The target is an autophagy-related protein from a flowering plant, and the starting design is a helical minibinder of 83 residues. The structures here are computer models, and the effects on binding are estimates drawn from them that no experiment has tested.

Target sequence: MGKAKSFKDEFTFEQRLDEATDMLAKYPDRVPVIAEKYSRTDLPVLEKKKFLVPKDMSVGHFIHILSGRLRLAPGKALFVFVKDTLPQTSCLLNSVYETYKDEDGFLYMCYSSEKTFGGVATVL

Starting design: DEELKRLLKELRKRRRAVEEMMDEVDEMMYKLVIKGMGPPEREIMKKLEAIAEILDAMIKELSRMIDEVEEEMERRRKRREQQ

Helix 1 of the binder supplies most of the interface. At one end, its Arg12 and Arg15 pair with target Glu10, and its Arg16 with target Glu19. An acidic stretch follows, in which binder Glu19, Asp23, Asp26 and Glu27 form salt bridges with target Lys50, Lys48, Arg69 and Arg30, respectively. Farther along, binder Tyr30 rests on target His61. Helix 2 adds contacts with target Glu47, Lys48 and Arg71. Each mutant is made from and compared with the incumbent, the best design so far.

Would you agree that R16K makes a better predicted binder than the starting design?

No, the two are about equal. Binder Arg16 pairs with target Glu19 while lying near the like charge of target Lys50. Lysine keeps the positive charge and the salt bridge, which probably explains the tie. The starting design stays.

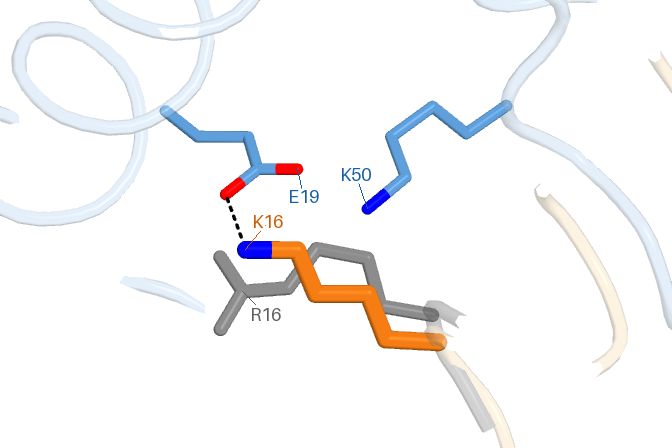
R16K beside target Glu19 and Lys50, with the old side chain gray, the new one orange and target residues blue. Here and below, any dashes link polar atoms that lie close in one sampled model; the text follows the consensus of the predictions, so the two can differ.

Is modelled binding tighter or looser after A52W?

Looser, so the change is dropped. Binder Ala52, on helix 2, only grazes target Arg69. Tryptophan lies against that arginine, but binder Met22 loses its own contact there, and binder Glu19 and Asp26 stop packing against target Lys48 and Ile65. The large ring may crowd helix 1.

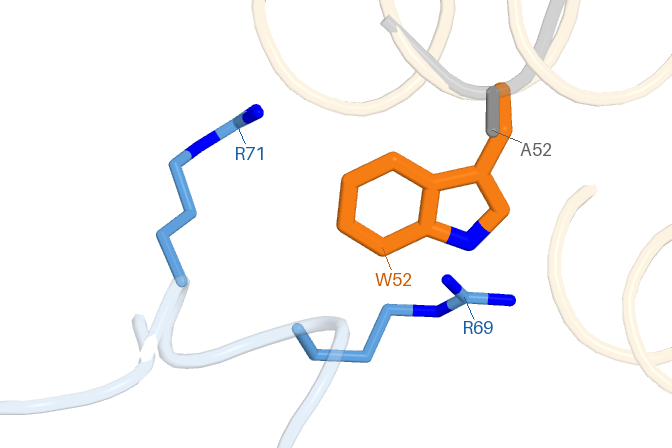
A52W with target Arg69 and Arg71.

Does R15I bring about stronger predicted binding than the incumbent's?

No, it roughly matches the incumbent, which stays. Binder Arg15 forms a salt bridge with target Glu10, whereas isoleucine finds no lasting partner. Some helix 2 packing against target Glu47 also goes. The bridge appears dispensable, perhaps because binder Arg12 engages the same glutamate.

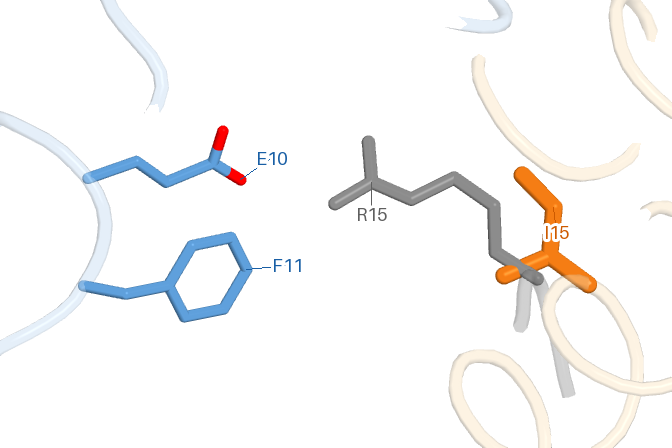
R15I with target Glu10 and Phe11.

Is computed binding preserved in the Y30L mutant?

Preserved and improved, making this the incumbent. Binder Tyr30 leans on target His61, while leucine reaches both His61 and His64 along the same target helix. A compact, branched side chain may fit there better than a flat ring. Elsewhere, binder Glu20, Asp26 and Ser63 gain packing, while binder Arg12 and Glu24 lose salt bridges.

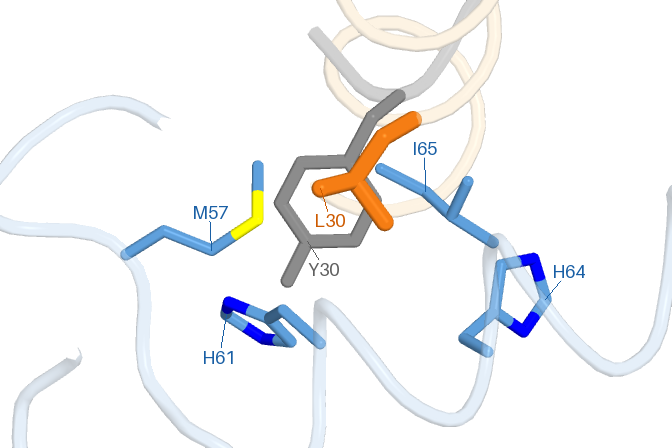
Y30L with target Met57, His61, His64 and Ile65.

Does D26M reduce the binder's expected affinity?

Yes, it does, and Asp26 is retained. This helix 1 aspartate lies against target Ile65 and pairs with target Arg69. Methionine keeps the Ile65 contact and reaches target Phe51, but gives up the salt bridge, and binder Glu20 parts from target Tyr27. The added hydrophobic contact apparently cannot repay those losses.

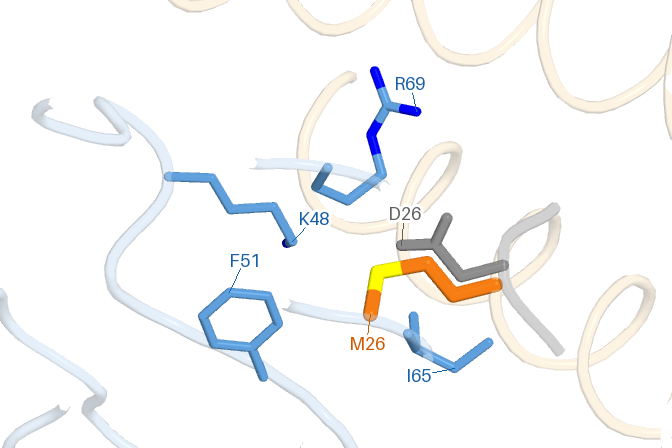
D26M with target Lys48, Phe51, Ile65 and Arg69.

Would you judge that E27W/I34R damages predicted binding?

It does, severely, and neither change is kept. On helix 1, Trp27 trades the glutamate's salt bridge with target Arg30 for broader contact with Arg30 and the target strand from Leu52 to Pro54. Binder Arg34 touches target His61, as isoleucine does, and adds Met57, while binder Leu30 loses target His64. Removing an acid and adding a base near a positive surface is a plausible cause, but the changes are not tested separately.

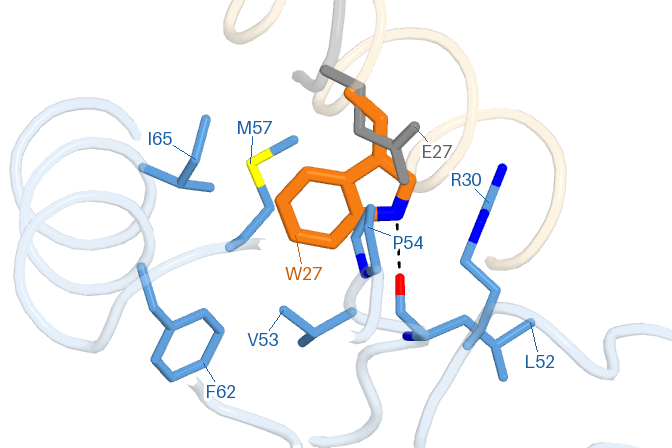
E27W with target residues including Arg30, Leu52, Val53 and Pro54.

Is it fair to call the I59H mutant a better predicted binder than the incumbent?

Yes, and I59H is carried forward with Y30L. On helix 2, histidine sits against target Glu47 and Lys48, just as isoleucine does. Binder Asp56 gains a salt bridge to target Arg69, while binder Ser63 loses its hydrogen bond to target Glu47. A polar ring may suit these charged neighbours better, though the contacts do not settle the reason.

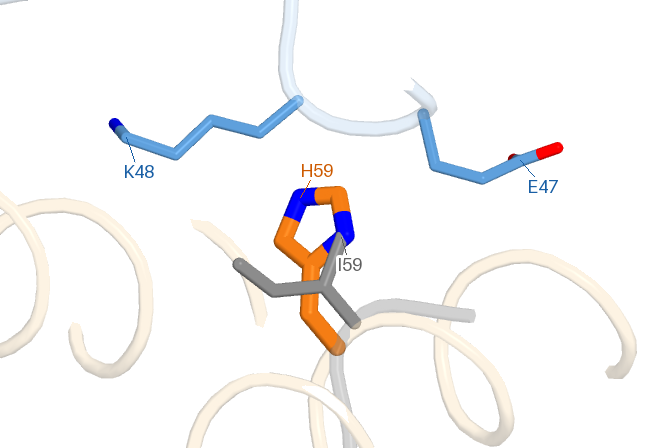
I59H with target Glu47 and Lys48.

Should we expect tighter or looser binding after D23F/V33Q?

Far looser, by prediction, and the pair is discarded. On helix 1, Asp23 pairs with target Lys48 and hydrogen-bonds to the backbone of target Leu52, while Val33 merely brushes target His64. The mutant cannot be placed reliably, so its contacts are unknown. Losing the aspartate is the likelier cause, although this pair alone cannot show it.

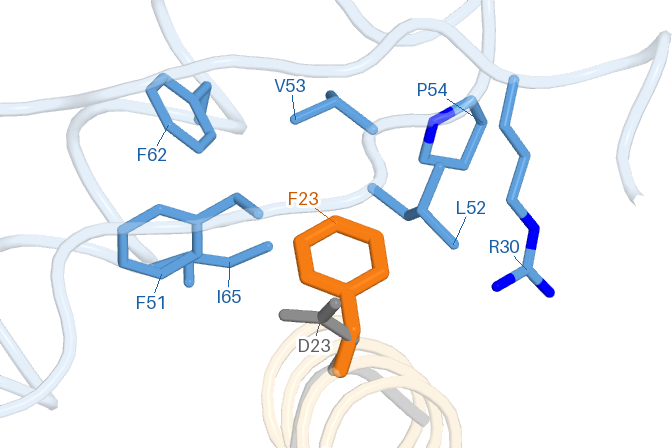
D23F with target residues including Phe51, Leu52, Phe62 and Ile65.

Does E53Y strengthen modelled binding?

No, it is about level, and the incumbent stands. Binder Glu53, on helix 2, has no consistent partner in the incumbent, and tyrosine only skims target Arg71. The bridge from binder Asp56 to target Arg69 disappears without evident cost.

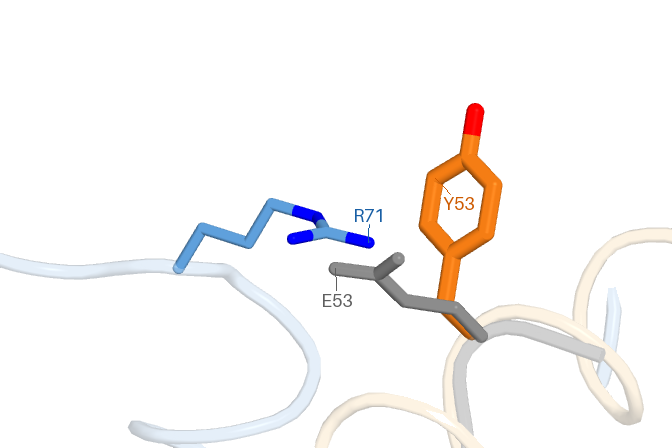
E53Y with target Arg71.

Does predicted binding hold up in the D23A mutant?

No, it falls sharply, so Asp23 stays. The model finds no dependable arrangement for the complex. Alanine's methyl group can neither pair with target Lys48 nor hydrogen-bond to the target strand at Leu52. Since a small replacement fares as badly as the mutant carrying phenylalanine, the missing carboxylate seems a better explanation than crowding.

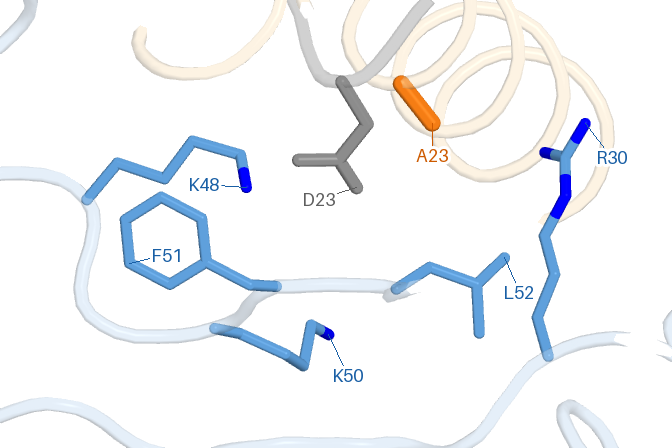
D23A with target Arg30, Lys48, Lys50, Phe51 and Leu52.

Does D26V lower the computed affinity?

Yes, greatly, and it is rejected. The mutant has no trustworthy placement on the target. Valine cannot reproduce the salt bridge from binder Asp26 to target Arg69, and its branching close to the backbone may also be awkward within helix 1.

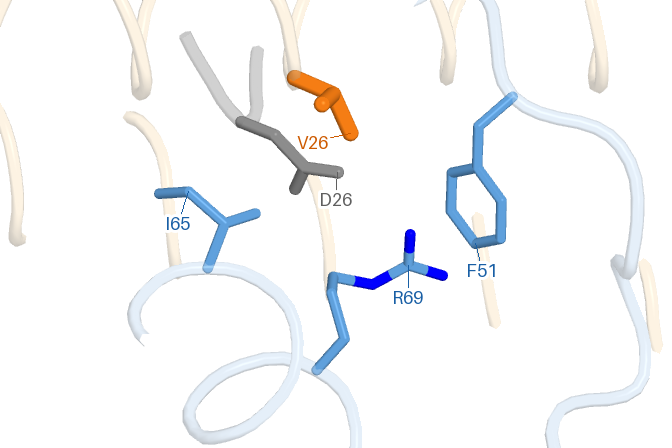
D26V with target Phe51, Ile65 and Arg69.

In your assessment, does D26F harm modelled binding?

It does, badly, and the incumbent remains. Here too the binder's position is uncertain. Phenylalanine might seem a match for target Ile65, which binder Asp26 touches, but it offers no negative charge to target Arg69. That loss probably contributes.

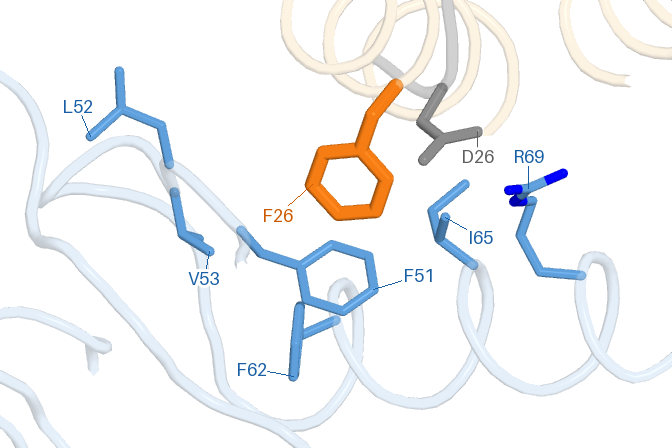
D26F with target residues including Phe51, Phe62, Ile65 and Arg69.

Would you accept the claim that P39G improves predicted binding?

No, it comes out about equal and is not adopted. Neither proline nor glycine at this helix 2 position keeps contact with the target. Binder Glu53 gains a bridge to target Arg71 as binder Asp56 loses its bridge to target Arg69, with no apparent net effect.

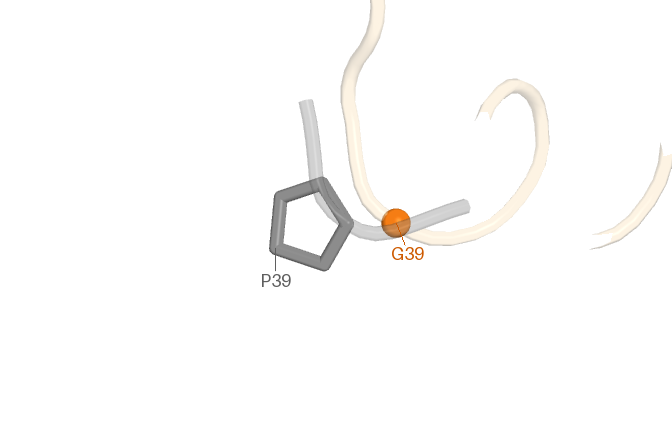
P39G, with no target residue near enough to be drawn.

Is computed binding tighter or looser with V33Y/D56Q?

Neither, really, so both changes are left behind. On helix 1, Tyr33 settles against target His64, which valine hardly reaches. On helix 2, Gln56 replaces the aspartate's salt bridge to target Arg69 with a hydrogen bond. Binder Glu53 also pairs with target Arg71, and binder Glu19 loses a backbone hydrogen bond to target Lys48. The changes may each be neutral, or they may cancel.

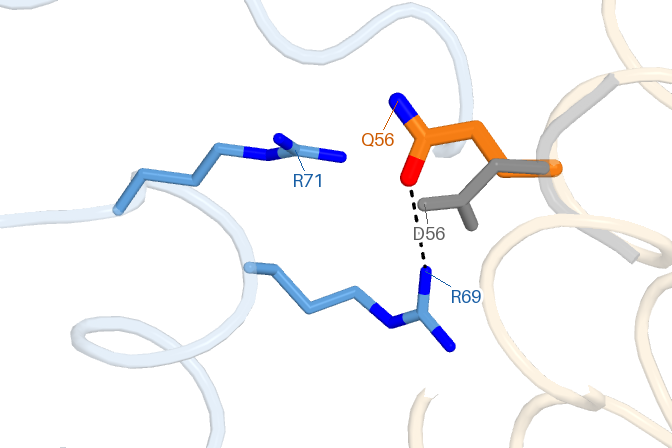
D56Q with target Arg69 and Arg71.

Does R16K, now alongside Y30L/I59H, produce stronger predicted binding?

No, it again roughly matches the incumbent and is not kept. Binder Arg16 now makes only glancing contact with target Glu19 and Lys50, whereas lysine forms salt bridges with target Glu19 and Asp22. The contacts do not explain why this brings no gain.

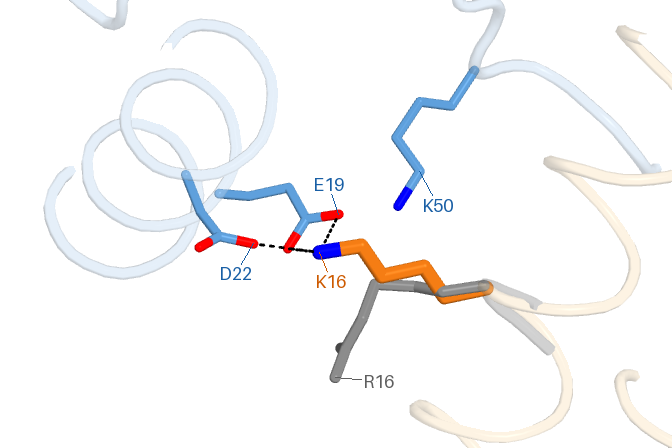
R16K with target Glu19, Asp22 and Lys50.

Is modelled binding maintained in the D26W mutant?

No, it is reduced, and the aspartate stays. Binder Trp26 nestles among target Lys48, Phe51, Phe62 and Ile65 and hydrogen-bonds to the backbone of target Leu52. However, the binder sits differently, and the Asp26 bridge to target Arg69 is gone. Filling this largely hydrophobic site seems not to compensate.

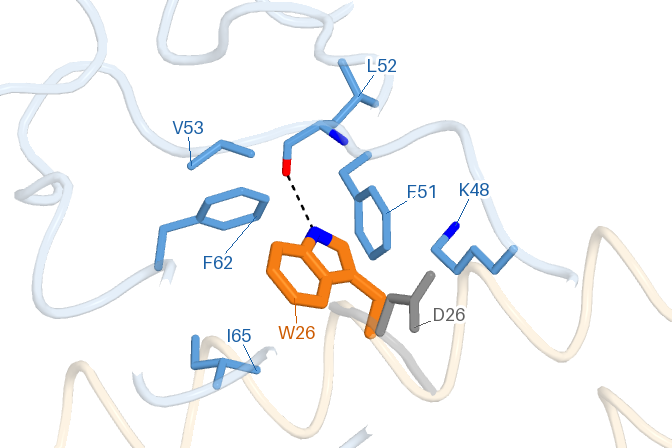
D26W, with the old binder overlaid on the new pose, among target residues including Lys48, Phe51, Leu52, Phe62 and Ile65.

Does R16Q/E70L reduce the predicted affinity?

No, it raises it, and both changes are kept. Binder Gln16 hydrogen-bonds to target Lys50, which arginine only brushes. On helix 2, Leu70 has no regular target contact but removes a negative charge from beside target Glu10. Binder Glu20 gains contact with target Leu52 and binder Glu53 with target Arg71, while binder Asp23 stops packing against target Phe51. Both changes may ease repulsion between like charges, and neither can be credited alone.

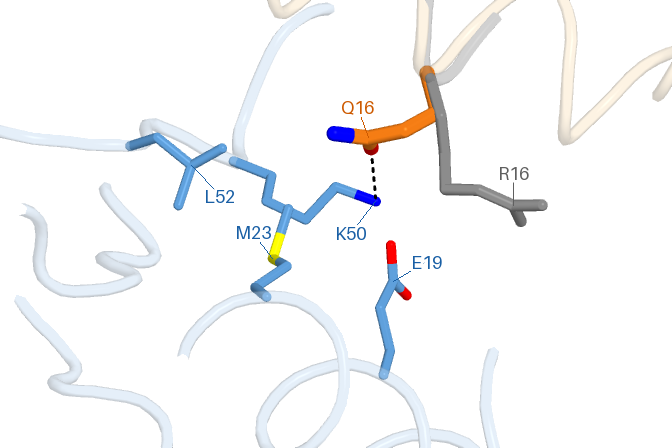
R16Q with target Glu19, Met23, Lys50 and Leu52.

The best design of the series carries R16Q/Y30L/I59H/E70L. It is predicted to bind far better than the start, and its interface is modelled with confidence.

Final design: DEELKRLLKELRKRRQAVEEMMDEVDEMMLKLVIKGMGPPEREIMKKLEAIAEILDAMHKELSRMIDEVLEEMERRRKRREQQ

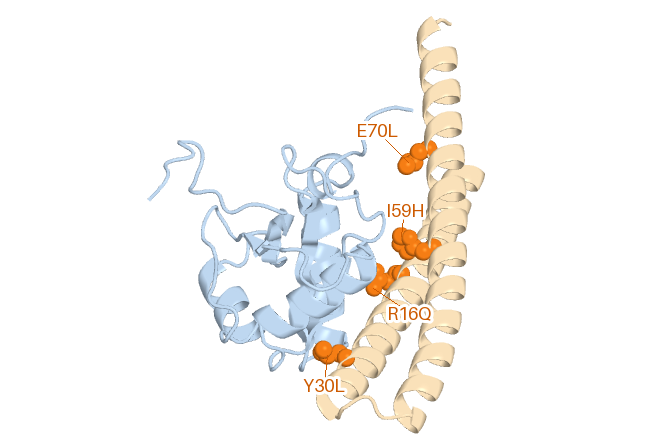
The whole final complex, with the target pale blue, the binder pale orange and side chains that differ from the start as orange spheres.

What does this target want from a binder?

The predictions favor a helix that lays acidic side chains along the target's basic surface. Binder position 23 is best served by aspartate, reaching target Lys48 and the Leu52 backbone. So is position 26, where aspartate pairs with target Arg69 and outranks methionine, valine, phenylalanine and tryptophan. Binder Glu19 and Glu27 extend the pattern to target Lys50 and Arg30, although neither is tested alone.

Around that core, the models favor leucine at binder position 30, against target His61, His64 and Ile65, and histidine at 59, beside target Glu47 and Lys48. As a pair, they also favor a neutral hydrogen-bonding side chain at binder position 16 and an uncharged one at 70. Binder positions 15, 39 and 53, and 33 with 56, tolerate the changes tried without benefiting.

The predictions argue against a bulky ring at binder position 52, against combining Trp27 with Arg34, and above all against exchanging the central aspartates for hydrophobic residues, even where these reach more of the target.